The target is a NUDIX hydrolase from Heyndrickxia.

Target sequence: MSFVLPVSVKGIIIHNGHVLLLKNERNEWELPGGRLEKNESPETCVKREIKEELNLKCSVENIIDSWVYEVLPNKFVFIVTYFCVCDNLSHIQTVLKSKFINF

Starting nanobody, numbered sequentially along the chain: QVQLQESGGGLVQPGGSLRLSCAASGSTSRINMWGWYRQTPGNQRELVATIDFVGSAKYADSLKGRFTISRENAENTVYLQMNSLKPEDTAIYYCKYGQIRFGGPLYSYWGQGTQVTVSS

Here is the predicted structure of the unmutated complex.
Amino acid sequence: MSFVLPVSVKGIIIHNGHVLLLKNERNEWELPGGRLEKNESPETCVKREIKEELNLKCSVENIIDSWVYEVLPNKFVFIVTYFCVCDNLSHIQTVLKSKFINF
Amino acid sequence: QVQLQESGGGLVQPGGSLRLSCAASGSTSRINMWGWYRQTPGNQRELVATIDFVGSAKYADSLKGRFTISRENAENTVYLQMNSLKPEDTAIYYCKYGQIRFGGPLYSYWGQGTQVTVSS
Repeated sequence: MSFVLPVSVKGIIIHNGHVLLLKNERNEWELPGGRLEKNESPETCVKREIKEELNLKCSVENIIDSWVYEVLPNKFVFIVTYFCVCDNLSHIQTVLKSKFINF
Repeated sequence: QVQLQESGGGLVQPGGSLRLSCAASGSTSRINMWGWYRQTPGNQRELVATIDFVGSAKYADSLKGRFTISRENAENTVYLQMNSLKPEDTAIYYCKYGQIRFGGPLYSYWGQGTQVTVSS
């Protein structure tokens, strides 16, 4: 029997040395992205999620990392993370619950 | 769960050079970024340089191009090459390591510091 789990696709967006994060429902800052849907490539997924969450048009570059994460006891998700290059980052200041985090 | 080890400090004459190193170990992530900071007695830590995930570097304006930050991902190490050192560069230098695991959040860690002394 195969191990079956949902896939989450995340994007790293960098601007002026800052990483773009979104505040989730647990009041934590996390990378933008979301769940992979049926008949959707991971690249299409991360572009769609970033457009939905931030209204940004992005090109997807290379895979950065992947892992299996136990989000709750016995609940696992496969997370794949891409580097993304996005257009028109200037309007992001008006998107609620988003922030470029200075390192 | 992340440990940082700085090295490369010491005593050097004015005009000399030093290369600082900082290596991260433990529960590290490939999604990371680094900074160097310095502190003199009675003052706040000041930023020297940062280098992000894709290797893009930024420097404090006051350094006038004398310092270079670089990273070696295979060794999980950041470097600070310091040239044309002046007595005013005398300070404790701290590395800072930031990472994102499991899609967030961002966590940072500080090294213990390494002394750099520029004196004749």

Every structure and binding outcome here is a computed prediction, with no measurement behind it.

## Variant 1: position 58

What does K58->N, in the binder's CDR2, do to binding?

Prediction: Computed affinity is about the same, and the starting design remains the incumbent. Lysine lies against target N16 and hydrogen-bonds to its backbone, whereas the shorter asparagine only grazes target N16 and G17. That bond appears to be worth little.

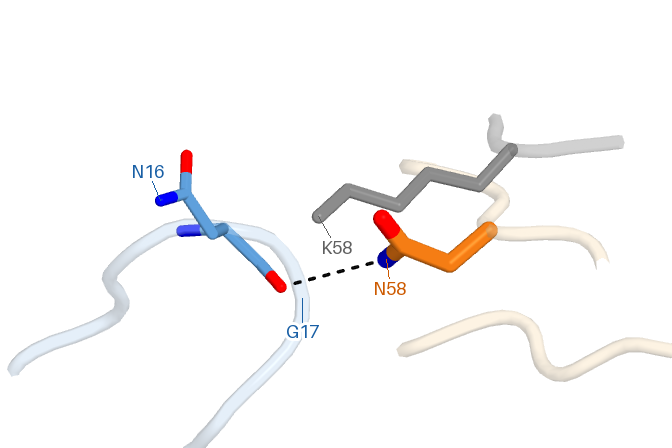
K58->N beside target N16 and G17, with the old side chain gray, the new one orange and target residues blue. These views use one predicted model apiece and draw its polar contacts as dashes; the text follows the consensus of the predictions, so the two can differ.

## Variant 2: CDR1 and CDR3

How about M33->A/F102->G/G103->L/P105->T, the first in CDR1 and the rest in CDR3?

Prediction: A large predicted gain makes this the incumbent. Binder F102 had rested against target W67 and Y69; now the G102 backbone hydrogen-bonds to W67 while L103 covers Y69. The backbone bond with target L31 passes from binder position 103 to G104.

Binder T105 meets target W29 and E30, where proline only brushed W29, and A33 retains methionine's contact with target F103. Binder R30 and I31 also gain contacts with target D65 and W67, respectively. CDR3 seems to settle into a better fit, though no single replacement can take the credit.

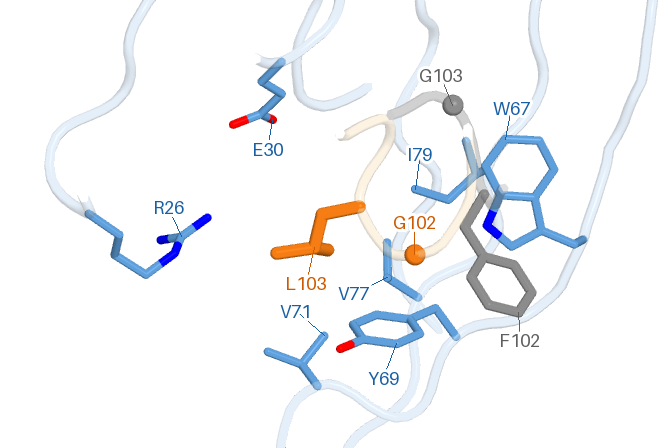
G103->L and F102->G near target W67 and Y69, with the old binder laid onto the new pose.

## Variant 3: a charge at 105

Does T105->R in CDR3 change anything?

Prediction: The calculation has no real preference, so threonine stays. Arginine trades threonine's contact with target W29 for a salt bridge to target E28, keeping E30. The cost of ordering a long, charged side chain may cancel the attraction.

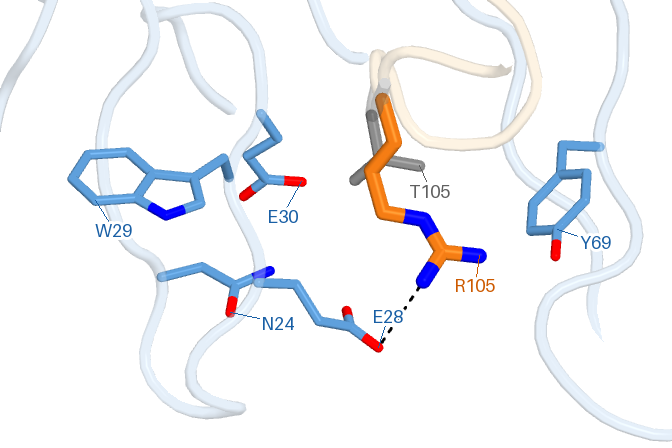
T105->R beside target E28, W29 and E30.

## Variant 4: along CDR3

What follows from R101->W/L103->V/G104->P/T105->P, all in CDR3?

Prediction: The set is strongly disfavored by the calculation and is dropped. Binder W101 adds a backbone bond to its existing partner, target W67, and V103 touches W67 as well as Y69. However, binder P104 lies against target E28 and E30 without glycine's bond to L31, and P105 loses threonine's contacts. Proline lacks an amide hydrogen and restricts the backbone, making these two plausible but unproven causes.

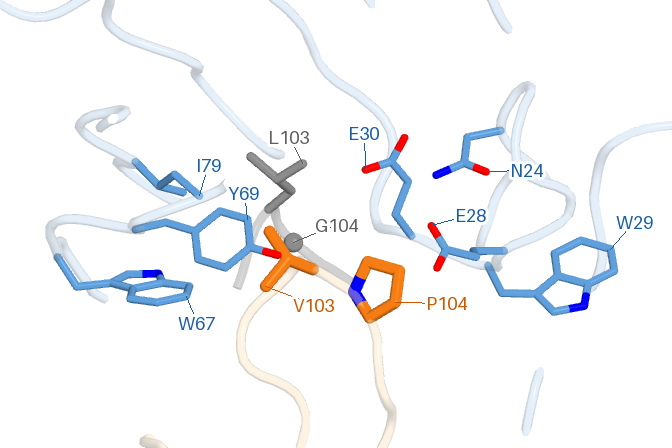
L103->V and G104->P among target E28, E30, W67 and Y69.

## Variant 5: position 58 in a new setting

How does CDR2's K58->N fare on the present incumbent?

Prediction: Predicted affinity is higher, and the replacement is kept. Lysine skims target N16 and H18, asparagine skims N16 and G17, and binder R30 and T105 lose contacts with target D65 and W29, respectively. These contacts do not explain the gain, but a replacement's effect can evidently depend on the rest of the binder.

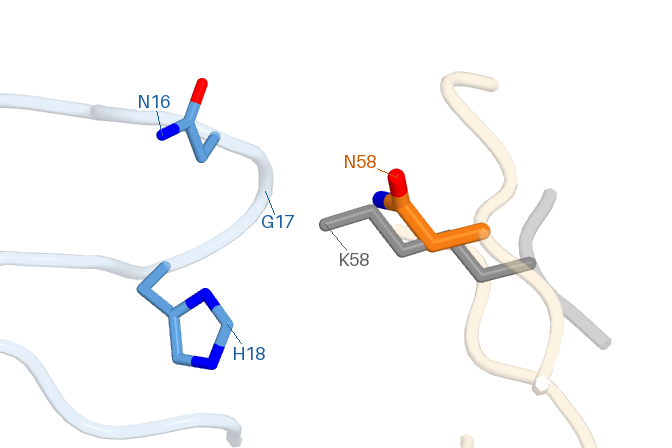
K58->N near target N16, G17 and H18.

## Variant 6: all three loops

What happens with R30->G/D52->A/G102->W/G104->S, spanning all three CDRs?

Prediction: This is expected to be a much weaker binder, and the incumbent stands. Binder W102 and S104 preserve the glycines' backbone bonds while adding contacts with target Y69 and K10, respectively. Binder position 30 still grazes target D65, but A52 loses a faint touch on target I14, and I31 parts from target I12 and W67. Those lost hydrophobic contacts may outweigh the additions.

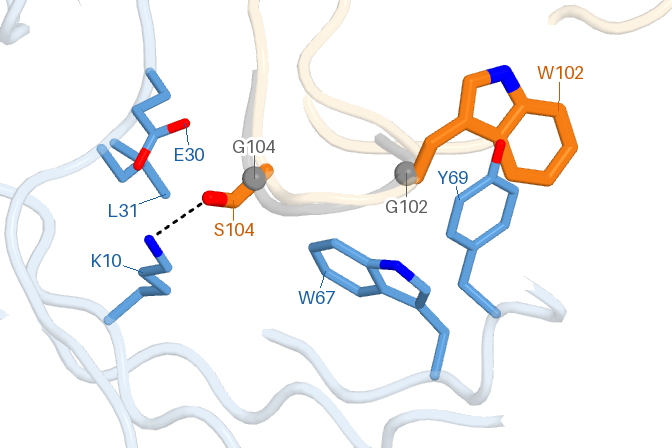
G104->S and G102->W with target K10, L31, W67 and Y69.

## Variant 7: position 96

Does K96->R, at the base of CDR3, matter when the charge stays the same?

Prediction: It brings a predicted loss, so lysine remains. Lysine rests against target F103, whereas arginine hydrogen-bonds to that residue's backbone. The new bond seems a poor exchange for the packing.

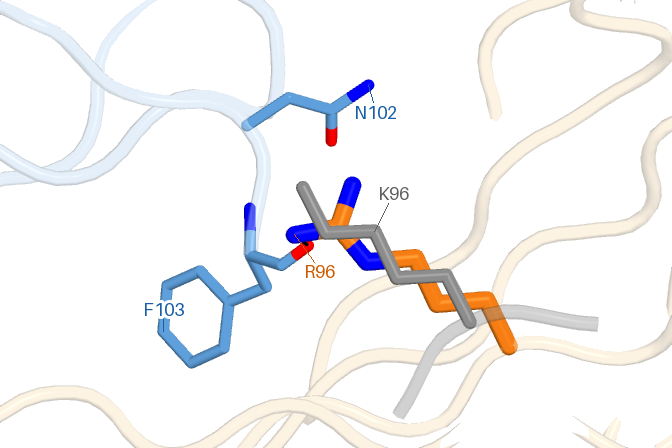
K96->R beside target N102 and F103.

## Variant 8: threonine at 98

What does adding a side chain through G98->T do in CDR3?

Prediction: Expected binding hardly moves, and glycine is retained. Threonine makes fuller contact with target F103, and binder S29 and R30 gain bonds to target D65. Meanwhile, binder L106 loses its backbone bond with target W29 and T105 leaves target E28, perhaps balancing the account.

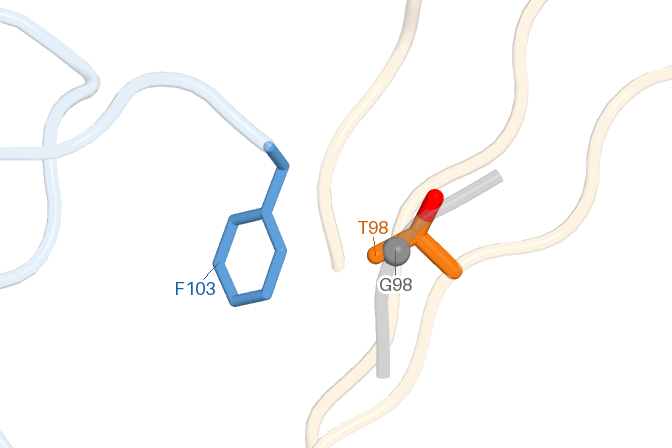
G98->T next to target F103.

## Variant 9: position 102

How does CDR3 respond to G102->P?

Prediction: Predicted affinity is lower, leaving the incumbent in place. Proline leans on target W67 and Y69 but gives up glycine's backbone bond to W67. Although binder R30 gains a salt bridge with target D65, glycine's bond or its backbone freedom appears more valuable.

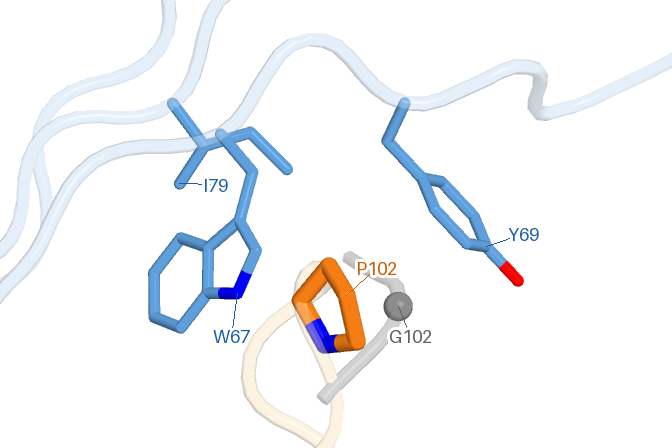
G102->P near target W67, Y69 and I79.

## Variant 10: asparagine at 105

What comes of T105->N, exchanging one polar CDR3 residue for another?

Prediction: The replacement is disfavored by the calculation and set aside. Threonine sits against target E28 and E30, while asparagine only brushes these and W29. Threonine's branched, methyl-bearing side chain may fit this surface more closely.

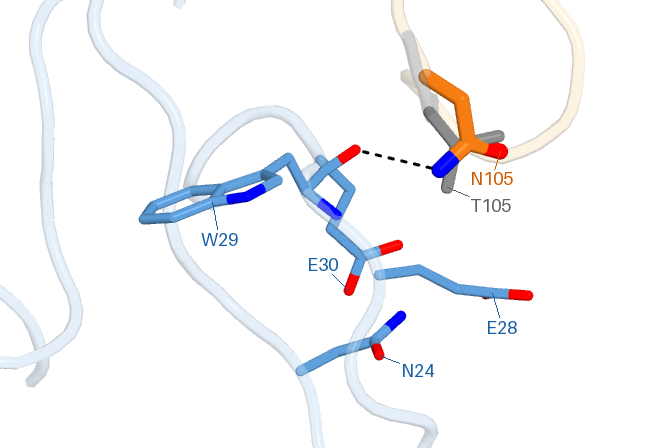
T105->N alongside target E28, W29 and E30.

## Variant 11: position 54

What if V54->F puts an aromatic ring in CDR2?

Prediction: The variant is expected to be a stronger binder and becomes the incumbent. Valine has no stable contact in the previous incumbent, but phenylalanine reaches target I64 and F83. The larger ring probably spans a gap to this hydrophobic patch. Elsewhere, binder R30 gains a salt bridge with target D65, while T105 loses target E30.

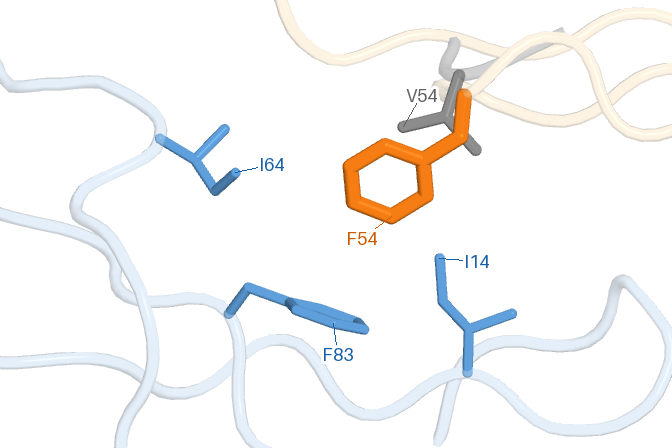
V54->F with target I14, I64 and F83.

## Variant 12: proline at 105

What is the effect of T105->P, which restores a starting residue in CDR3?

Prediction: The predicted loss is large, and threonine stays. Threonine contacts target E28, whereas the proline variant cannot be placed reliably on the target. Proline may prevent the backbone shape this version of the loop needs.

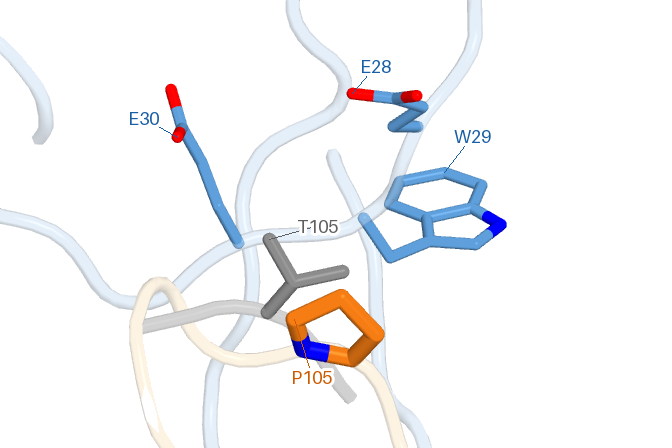
T105->P with target E28, W29 and E30.

## Variant 13: serine at 98

Where does G98->S, another small addition to CDR3, leave the design?

Prediction: Modelled affinity is essentially unchanged, as is the incumbent. Serine sits against target F103, which glycine only skims, and binder F53 also reaches it. As with threonine, extra contact here brings no evident benefit.

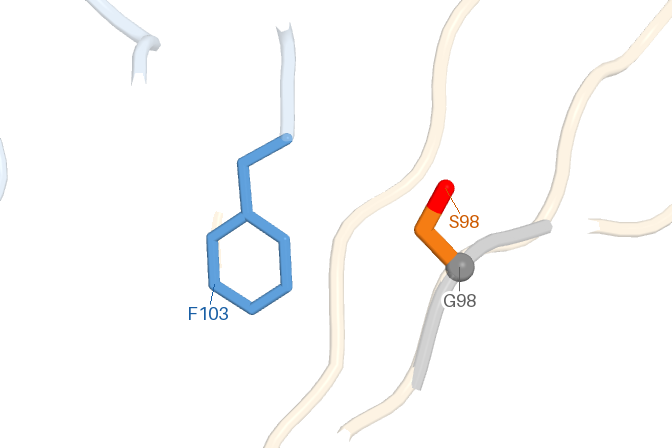
G98->S beside target F103.

## Variant 14: across the CDRs

How does T28->I/D52->F/R101->Y/T105->N, touching every CDR, compare?

Prediction: It is expected to be a weaker binder and is not adopted. Binder position 28 stays out of contact. F52 and Y101 firm up faint contacts with target G17 and W67, respectively, and F52 adds target F103. Binder N105 hydrogen-bonds to target E28 in place of threonine's packing, while F54 loses target F83. That loss may contribute, as may T105->N, already disfavored alone.

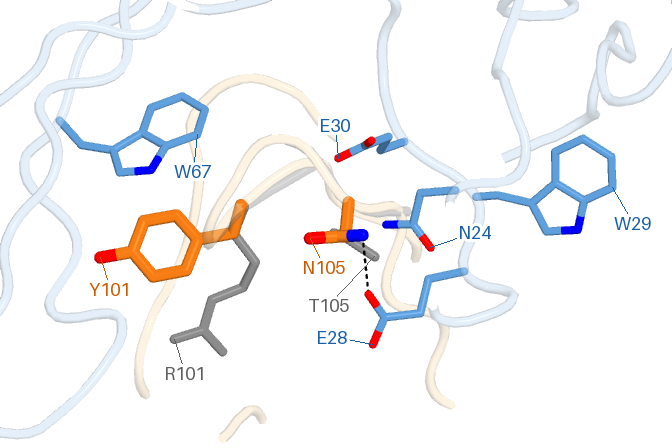
T105->N and R101->Y near target E28, E30 and W67.

## Variant 15: aromatics in CDR1 and CDR3

What about I31->Y/K96->F/R101->Y/G102->F, with one ring added to CDR1 and three to CDR3?

Prediction: Predicted affinity is far lower, so none is kept. In the incumbent, I31 nestles among target I12, I64, D65, W67 and T81, G102 bonds to target W67, and K96 and R101 make only light contact. The variant yields no trustworthy arrangement of the complex. Crowding is plausible, but no individual ring can be blamed.

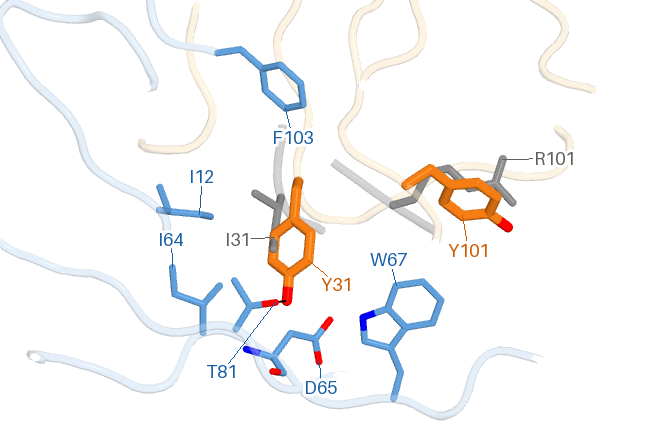
I31->Y and R101->Y among target I12, I64, W67 and T81.

## Variant 16: CDR2 and CDR3

What results from T50->Q/G102->W/G104->F/L106->W, the first in CDR2 and the others in CDR3?

Prediction: The combination is heavily disfavored by the calculation, and the incumbent holds. Binder T50 only grazes target N102, but G102, G104 and L106 make backbone bonds to target W67, L31 and W29, respectively. With the replacements, the binding geometry is too uncertain to read. Bulky rings may keep the loop from approaching closely.

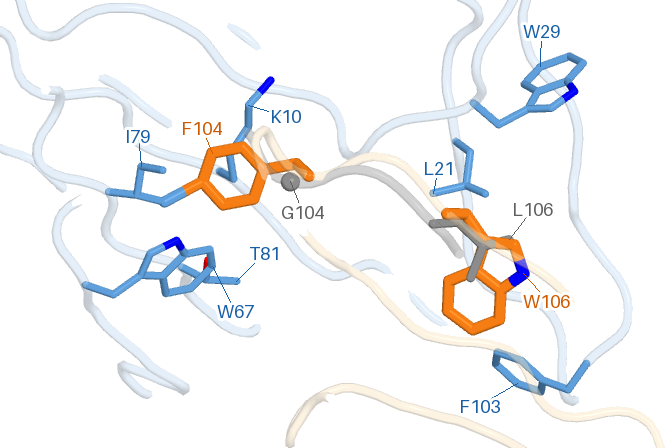
G104->F and L106->W with target K10, L21, W29 and F103.

## What the target favors

The best design is variant 11, carrying M33->A/V54->F/K58->N/F102->G/G103->L/P105->T. Its predicted affinity is far higher than that of the start, with moderate confidence in the modelled interface.

Final sequence: QVQLQESGGGLVQPGGSLRLSCAASGSTSRINAWGWYRQTPGNQRELVATIDFFGSANYADSLKGRFTISRENAENTVYLQMNSLKPEDTAIYYCKYGQIRGLGTLYSYWGQGTQVTVSS

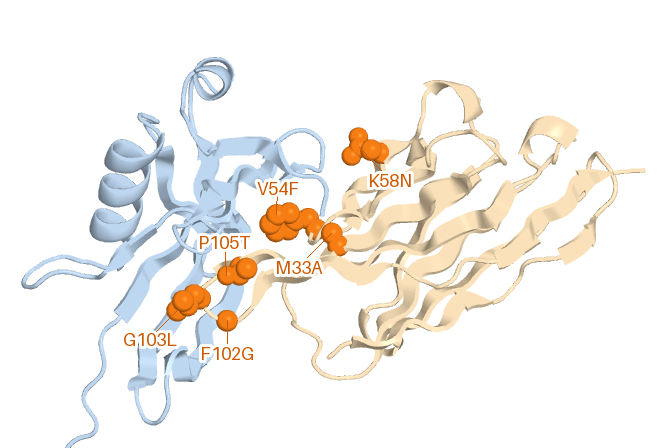
The whole final complex, with the target pale blue, the binder pale orange and side chains that differ from the start as orange spheres.

The predictions favor hydrophobic side chains against the target's strands: binder I31 amid target I12, I64, W67 and T81, binder F53 on target I64, and an aromatic F54 reaching target I64 and F83. Binder L103 covers target Y69, while A33, I100 and L106 gather around target F103. Binder R30 adds a salt bridge to target D65.

They also favor a CDR3 whose backbone can hydrogen-bond to target K10, W29, L31 and W67, with glycines at binder positions 102 and 104. Threonine suits binder position 105, where arginine does about as well. Lysine is preferred to arginine at 96, and asparagine helps at 58 only in the remodelled binder.

The calculations argue against proline at binder positions 102 and 105, asparagine at 105, and several bulky rings introduced together. Added contacts alone do not assure a predicted gain, especially when existing backbone bonds or hydrophobic packing are given up.